The binder covered a mostly helical surface of a LexA repressor DNA-binding domain-containing protein from a Deltaproteobacteria bacterium, where nonpolar side chains lay among charged and polar ones. All structures and outcomes here were computed, and real binding may differ.

Target sequence: MSEVANPYEQGHLFVAALRLFLHRNGRPPSVREISEMLQVSTEMGYYLSNRLAKLGVLEMVEGAFEERIYLKDHLRLEELPREEKASTLEAEVQRLKEEREKRHQEIERLQASQGGRKKELFSDLERQLKEGLKKRKNPLDEL

Starting minibinder, 72 residues: SNRDKKKIELIDKLLELGGGDEHFDEFLRMIKKVVNNPKFVKLIIKLLRQLAKVMDEEEREVIEELIEELEN

Predicted starting complex, target first:
């Protein structure tokens, strides 16, 4: 029926990566930087960080371009359950992915509705930029 | 198992050798809680290699021994 996820282990690994980053770099990481260390998707990284922030383990502070992660109270990790249904985890990660996609689509819809008659000019400028740049993103996030 | 105990002993050795830095010590204590879960072996090795880059020779040798135990 449901698979058991271990939030206790996930939380400890998250904070372990955070501690290592702080030790090596002397600055707080972004969610993206921690997600890369943990080899998880950014959506999973946000899920893990949000859960830990709600528990009071860490704090996410909005920066100019990315949120930064500040360690607050690692002792709260002991409050994490040792079991969680896998369907709950998967549903939350899927919701975060869908919400990011909806936000992207909403921005596109708003731009189209407000500047529909300007689409011709905007497309021309975008075409010029793409011709000046090689638009190749080839890293597949495999793990 | 004996391998599980060996991994814990190596982590404890690193804690004894450490310089008392809070983040270093707590990183190792957190790794110790998950080191015997085979699901995280690859991730733990990746993190330990990143740690090794900022360690002295004696500590690095212990980390490499721990990685070797994890790879077996």
């Amino acid at each position: 029926m449901s698979e058991v996820a271990n939030p206790y282990e996930q939380g400890h690994l998250f904070v372990a990566a955070l501690r290592l980053f702080l030790h090596r770099n002397g600055r707080p990481p972004s969610v993206r930087e921690i997600s890369e260390m943990l080899q998880v998707s950014t959506e999973m990284g946000y899920y893990l960080s949000n859960r830990l922030a709600k528990l009071g383990v860490l704090e996410m502070v909005e920066g100019a371009f990315e949120e930064r992660i500040y360690l607050k109270d690692h002792l709260r990790l002991e409050e994490l359950p040792r079991e969680e249904k896998a369907s709950t985890l998967e549903a939350e990660v899927q919701r975060l992915k869908e919400e990011r996609e909806k936000r992207h689509q909403e921005i596109e819809r708003l731009q189209a509705s407000q500047g529909g008659r300007k689409k011709e000019l905007f497309s021309d400028l975008e075409r010029q930029l793409k011709e000046g740049l090689k638009k190749r993103k080839n890293p597949l996030d495999e793990l | 198992s004996n391998r599980d105990k060996k991994k814990i002993e190596l982590i404890d050795k690193l804690l004894e050798l450490g310089g008392g830095d809070e983040h270093f010590d707590e990183f190792l204590r957190m790794i110790k809680k998950v080191v015997n879960n085979p699901k995280f072996v690859k991730l733990i090795i990746k993190l330990l290699r990143q740690l090794a880059k900022v360690m002295d020779e004696e500590e690095r040798e212990v980390i490499e021994e721990l990685i070797e135990e994890l790879e077996n």

The binder's second and third helices, with adjoining loops, lay over target L13, A16 and L20. Around that patch stood target E9, H12, R19, H23, R24 and E78. Each variant carried one replacement in the binder and was compared with the reference, meaning the best design so far, initially the starting one.

The H23→Q variant was predicted to be a large step back from the reference. Binder H23, in the second helix, had hydrogen-bonded to target R19 and rested against R19, L22 and H23. The variant could not be placed reliably on the target. Glutamine can also hydrogen-bond, so the flat ring was probably what it failed to replace.

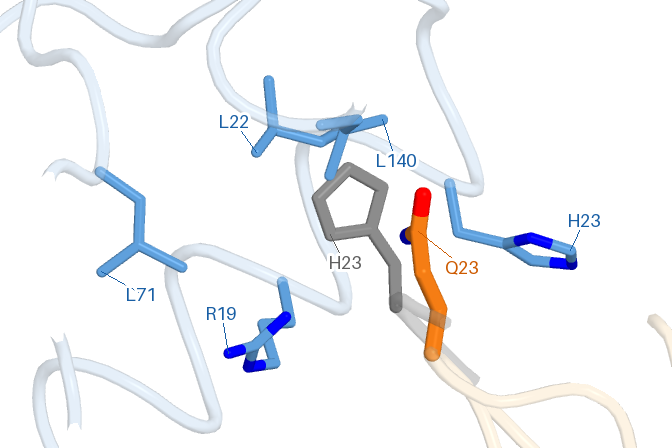
H23→Q near target R19, L22 and H23, with the old side chain gray, the new one orange and target residues blue. These views use one predicted model apiece and draw its polar contacts as dashes; the discussion ignores those that don't recur across predictions.

With I31→R, the binder was expected to bind much worse. I31, in the second helix, had only grazed target A16, and the arginine variant had no dependable bound arrangement. A long, charged side chain was probably hard to accommodate beside this nonpolar patch.

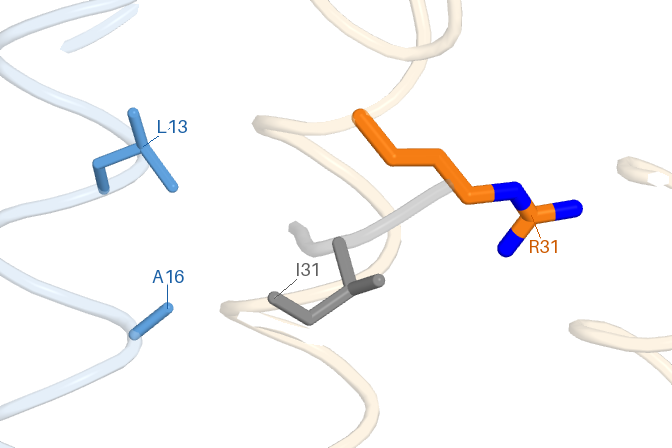
I31→R, overlaid on the earlier pose, near target L13 and A16.

The modelled interaction suffered with L43→A. In the third helix, L43 had nestled against target L13 and L38, which alanine scarcely reached. Contacts shifted elsewhere too: binder L47 picked up target A17 and M37, while binder E22 lost its salt bridge to target R19. Leucine's bulk apparently helped seat the binder.

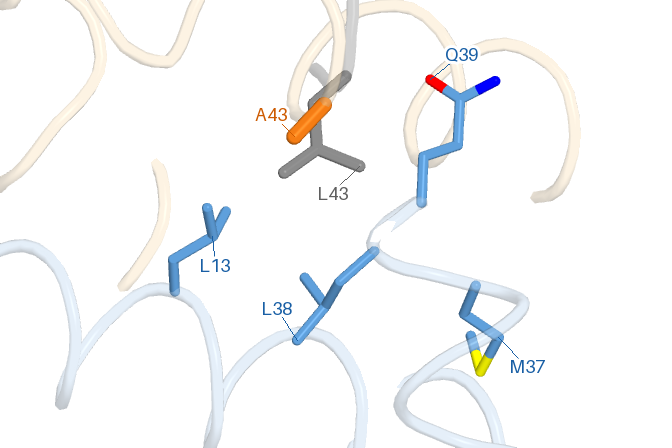
L43→A beside target L13, M37, L38 and Q39.

Set against the reference, K42→F was far inferior in predicted binding. K42, in the third helix, had made no lasting contact with the target, yet phenylalanine there left the binder's placement uncertain. The contacts did not explain this loss.

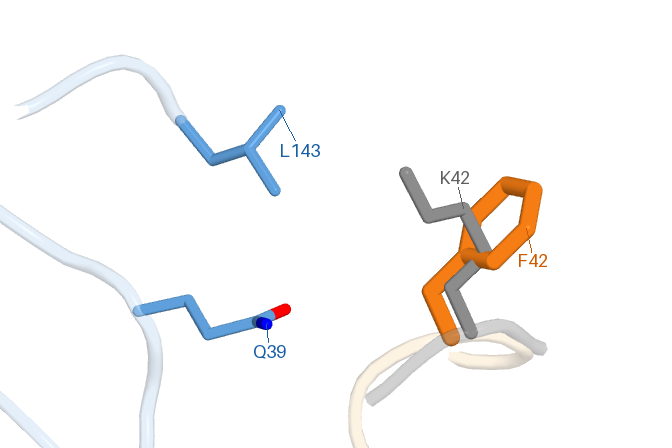
K42→F, overlaid on the earlier pose, near target Q39 and L143.

In the K53→E variant, the computed interaction was strengthened. K53, in the third helix, had held a positive charge close to target R24, also positive. Glutamate formed a salt bridge with that arginine, presumably turning repulsion into attraction, and binder L47 also gained contact with target M37. This variant became the reference.

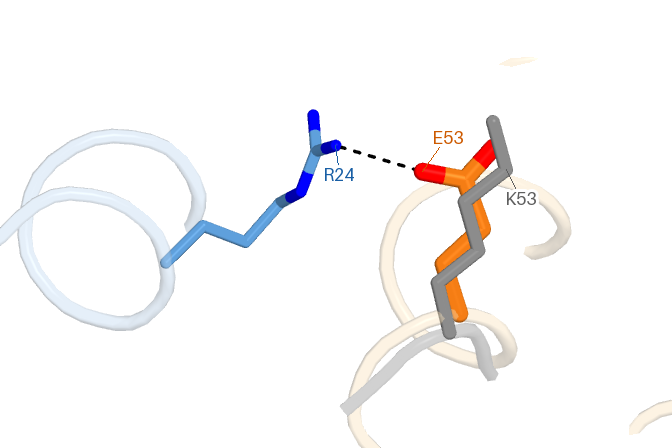
K53→E beside target R24.

Next came F27→I, and predicted affinity worsened sharply. From the second helix, F27 had lain against target A16 and L20; with isoleucine, no trustworthy complex emerged. Isoleucine is nonpolar too, but its smaller, branched shape probably could not cover the same surface.

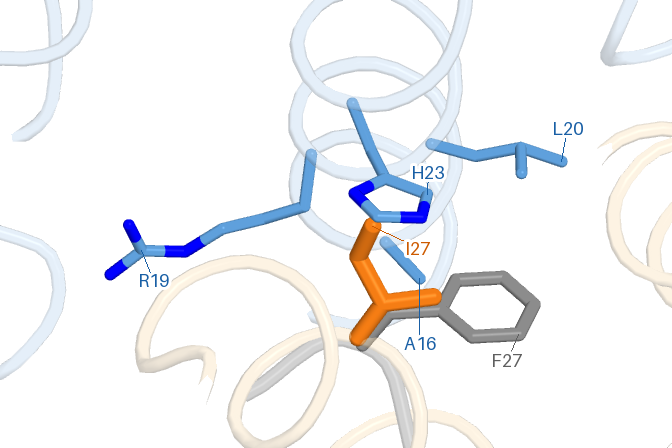
F27→I, overlaid on the earlier pose, near target A16, R19, L20 and H23.

K33→A marked a large predicted regression from the reference. K33, in the second helix, had leaned on target H12, hydrogen-bonded to it and formed a salt bridge with target E78. The alanine variant could not be positioned with confidence. Removing nearly the whole side chain left open which of its roles mattered.

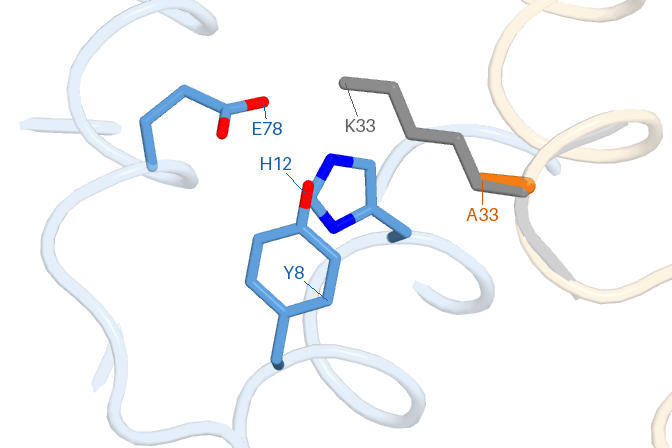
K33→A, overlaid on the earlier pose, near target Y8, H12 and E78.

If I44→F was made, the modelled binder bound much worse. I44, in the third helix, had just brushed target L13, and phenylalanine made fuller contact. However, binder E22 lost its salt bridge to target R19, and binder V34 and L47 lost touch with target E9 and M37, respectively. The larger ring may have nudged the binder out of position.

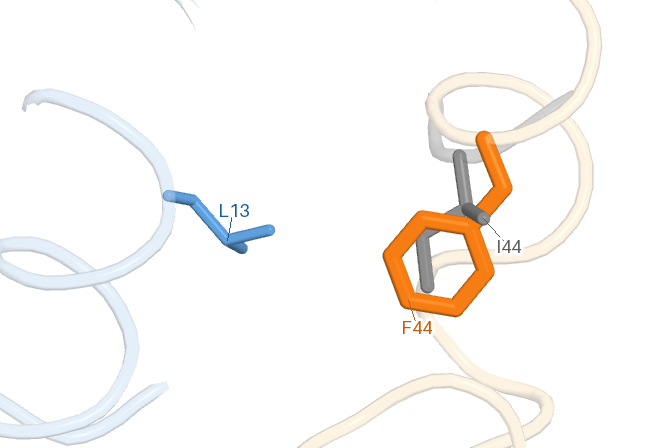
I44→F beside target L13.

The predicted interaction benefited from F40→Y. In the loop between the second and third helices, both rings rested against target E9 and L13, so the contacts did not account for the gain. Tyrosine's hydroxyl may have suited this partly polar edge, although no new hydrogen bond appeared. The replacement joined K53→E in the reference.

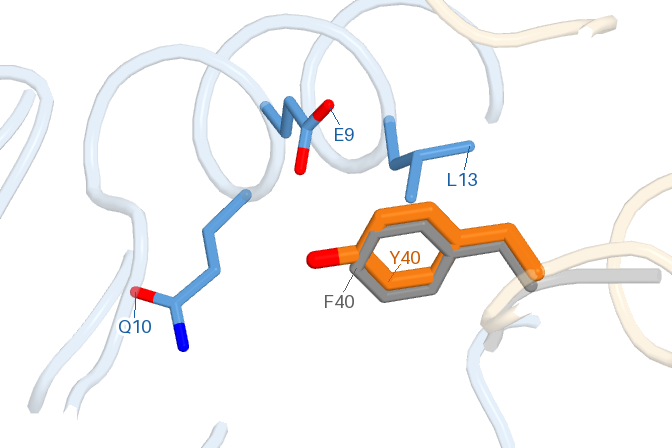
F40→Y beside target E9, Q10 and L13.

Compared with that reference, N37→Y proved far inferior in computed binding. N37, in the same loop, had hydrogen-bonded to target E9, and the tyrosine variant had no convincing placement. A bulky ring probably could not reproduce the short amide's bonding geometry.

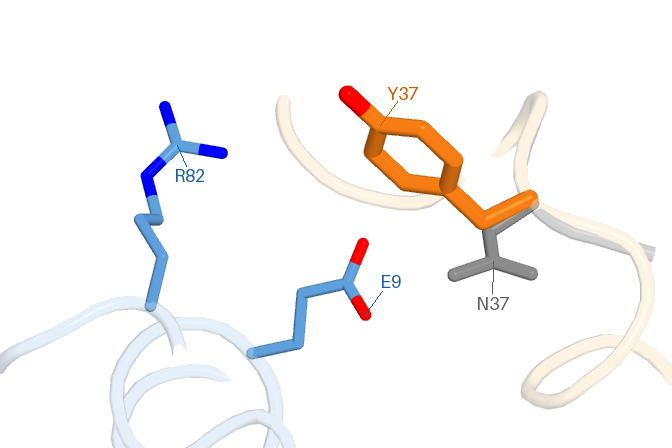
N37→Y, overlaid on the earlier pose, near target E9 and R82.

In the K33→R variant, the modelled interaction was weakened. Arginine kept lysine's contact with target H12 and salt bridge to target E78, and added a hydrogen bond to H12. Binder M30, however, lost its own contact with H12. The broader arginine tip may have crowded that neighbor.

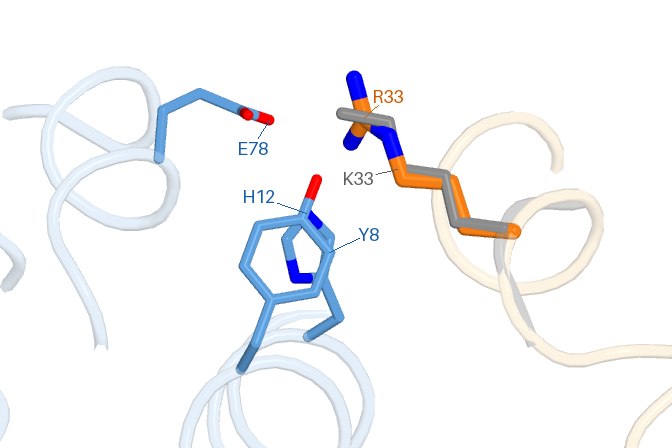
K33→R beside target Y8, H12 and E78.

With Q50→E, predicted affinity improved. Q50, in the third helix, had touched target L20 and R24 and hydrogen-bonded to R24. Glutamate traded these contacts for a salt bridge to R24, while the hydrogen bond from binder K46 moved from the backbone of target E36 to that of M37. Charge pairing apparently outweighed what was given up, and this variant became the reference.

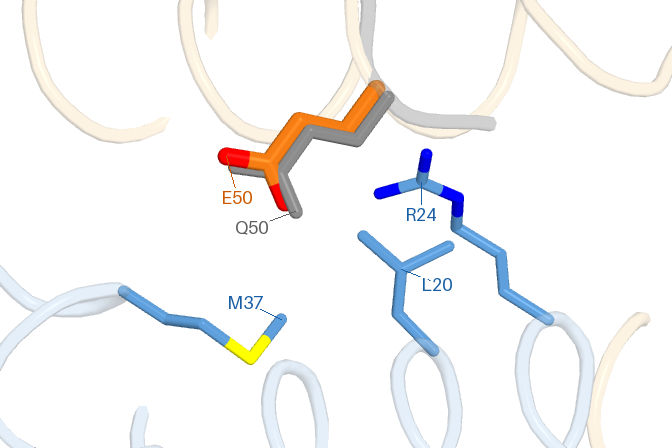
Q50→E beside target L20, R24 and M37.

V54→E brought essentially no predicted change from the reference. V54, in the third helix, had rested against target R24; glutamate kept that contact and added a salt bridge. With binder E50 and E53 already pairing with this arginine, further negative charge may have had little to offer. Valine was retained.

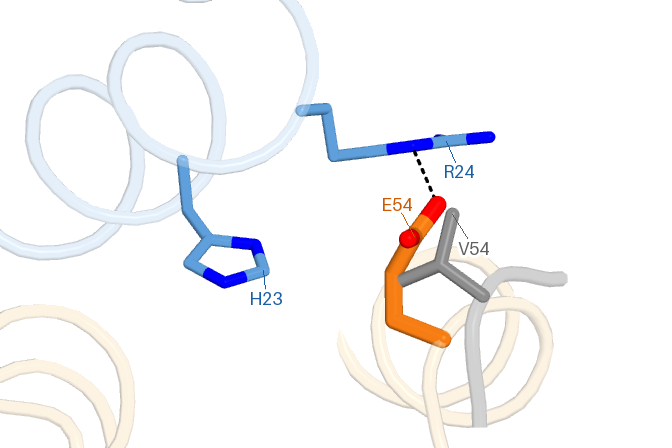
V54→E beside target H23 and R24.

With E26→A, the binder was expected to bind far worse. E26, in the second helix, had lain against target R19, and the alanine variant's position was uncertain. Although glutamate had formed no salt bridge there, its length and its negative charge near the arginine may both have helped.

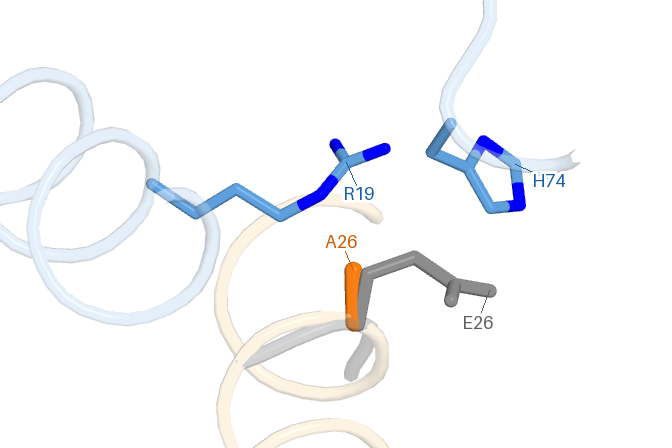
E26→A near target R19 and H74.

The computed interaction suffered greatly with F27→L. Phenylalanine's fit against target A16 and L20 gave way to a complex that could not be modelled reliably. Leucine branches farther from the backbone than isoleucine, so the shared failure suggested a need for the ring's size or flatness.

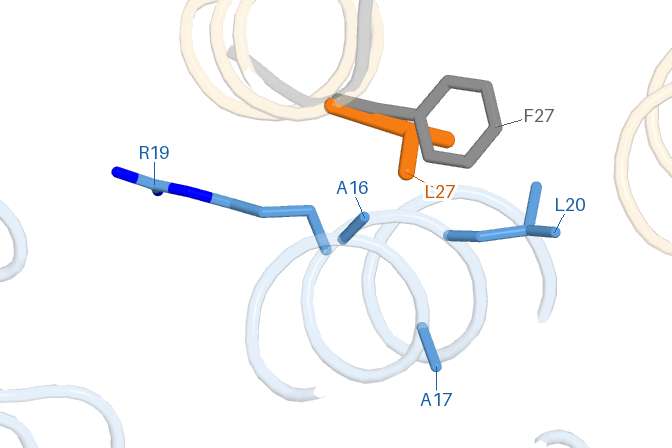
F27→L, overlaid on the earlier pose, near target A16, A17, R19 and L20.

Against the reference, F27→V was far inferior in predicted binding. Valine touched target R19 and L20 but lost phenylalanine's contact with A16. Binder D21 also let go of target H23, and binder E22 lost its salt bridge to target R19. The ring thus seemed to support nearby polar contacts as well as cover nonpolar surface.

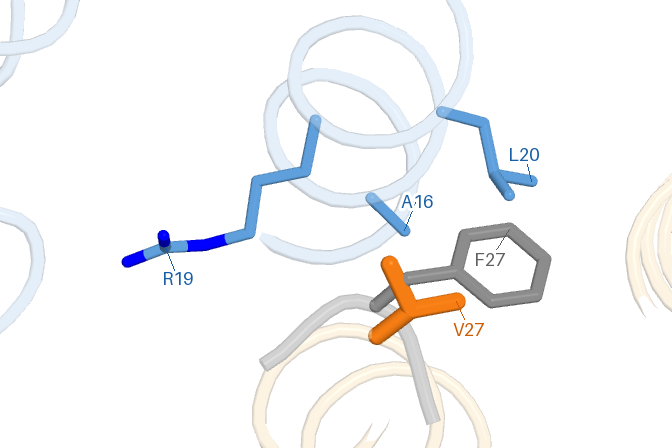
F27→V beside target A16, R19 and L20.

In the K33→Q variant, the modelled interaction was roughly preserved. Glutamine still leaned on target H12 but lacked lysine's salt bridge to target E78. Binder E26 gained a hydrogen bond to target H74, while binder M30 lost contact with target L77. Taken with alanine and arginine, this suggested that a fairly long, slim side chain against H12 mattered more than charge. Lysine was retained.

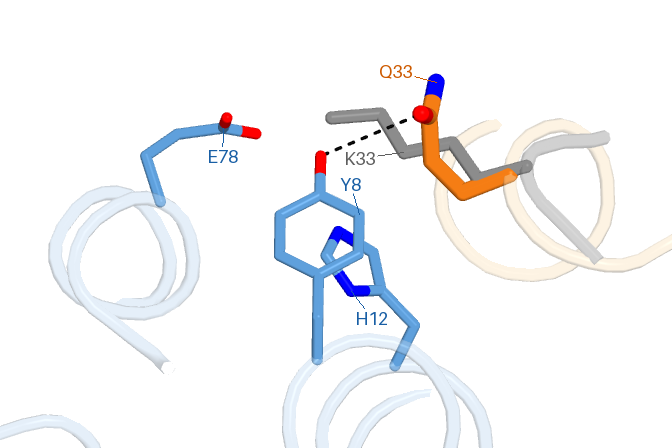
K33→Q beside target Y8, H12 and E78.

The best design overall was F40→Y + Q50→E + K53→E, predicted to bind far better than the starting binder and modelled with a confident interface.

Final sequence: SNRDKKKIELIDKLLELGGGDEHFDEFLRMIKKVVNNPKYVKLIIKLLRELAEVMDEEEREVIEELIEELEN

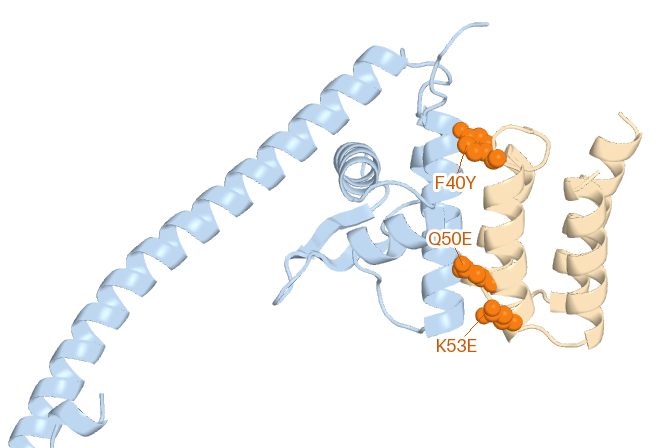
The final complex, with the target pale blue, the binder pale orange and the side chains that differ from the start as orange spheres.

For this target, the predictions favored well-fitted nonpolar side chains at the center: phenylalanine at binder position 27 over target A16 and L20, and leucine at 43 against target L13 and L38. Toward the edges, they favored binder H23 and E26 against target R19, N37 and Y40 by target E9, and lysine or glutamine at 33 against target H12. Target R24 was best met by glutamates at binder positions 50 and 53, with no clear gain from another at 54.

The predictions argued against positive charge at binder position 53, smaller side chains at 26, 27 or 43, alanine or arginine at 33, arginine at 31, and the aromatic rings tried at 37, 42 and 44. An added local contact did not by itself improve predicted binding, especially when contacts elsewhere were lost.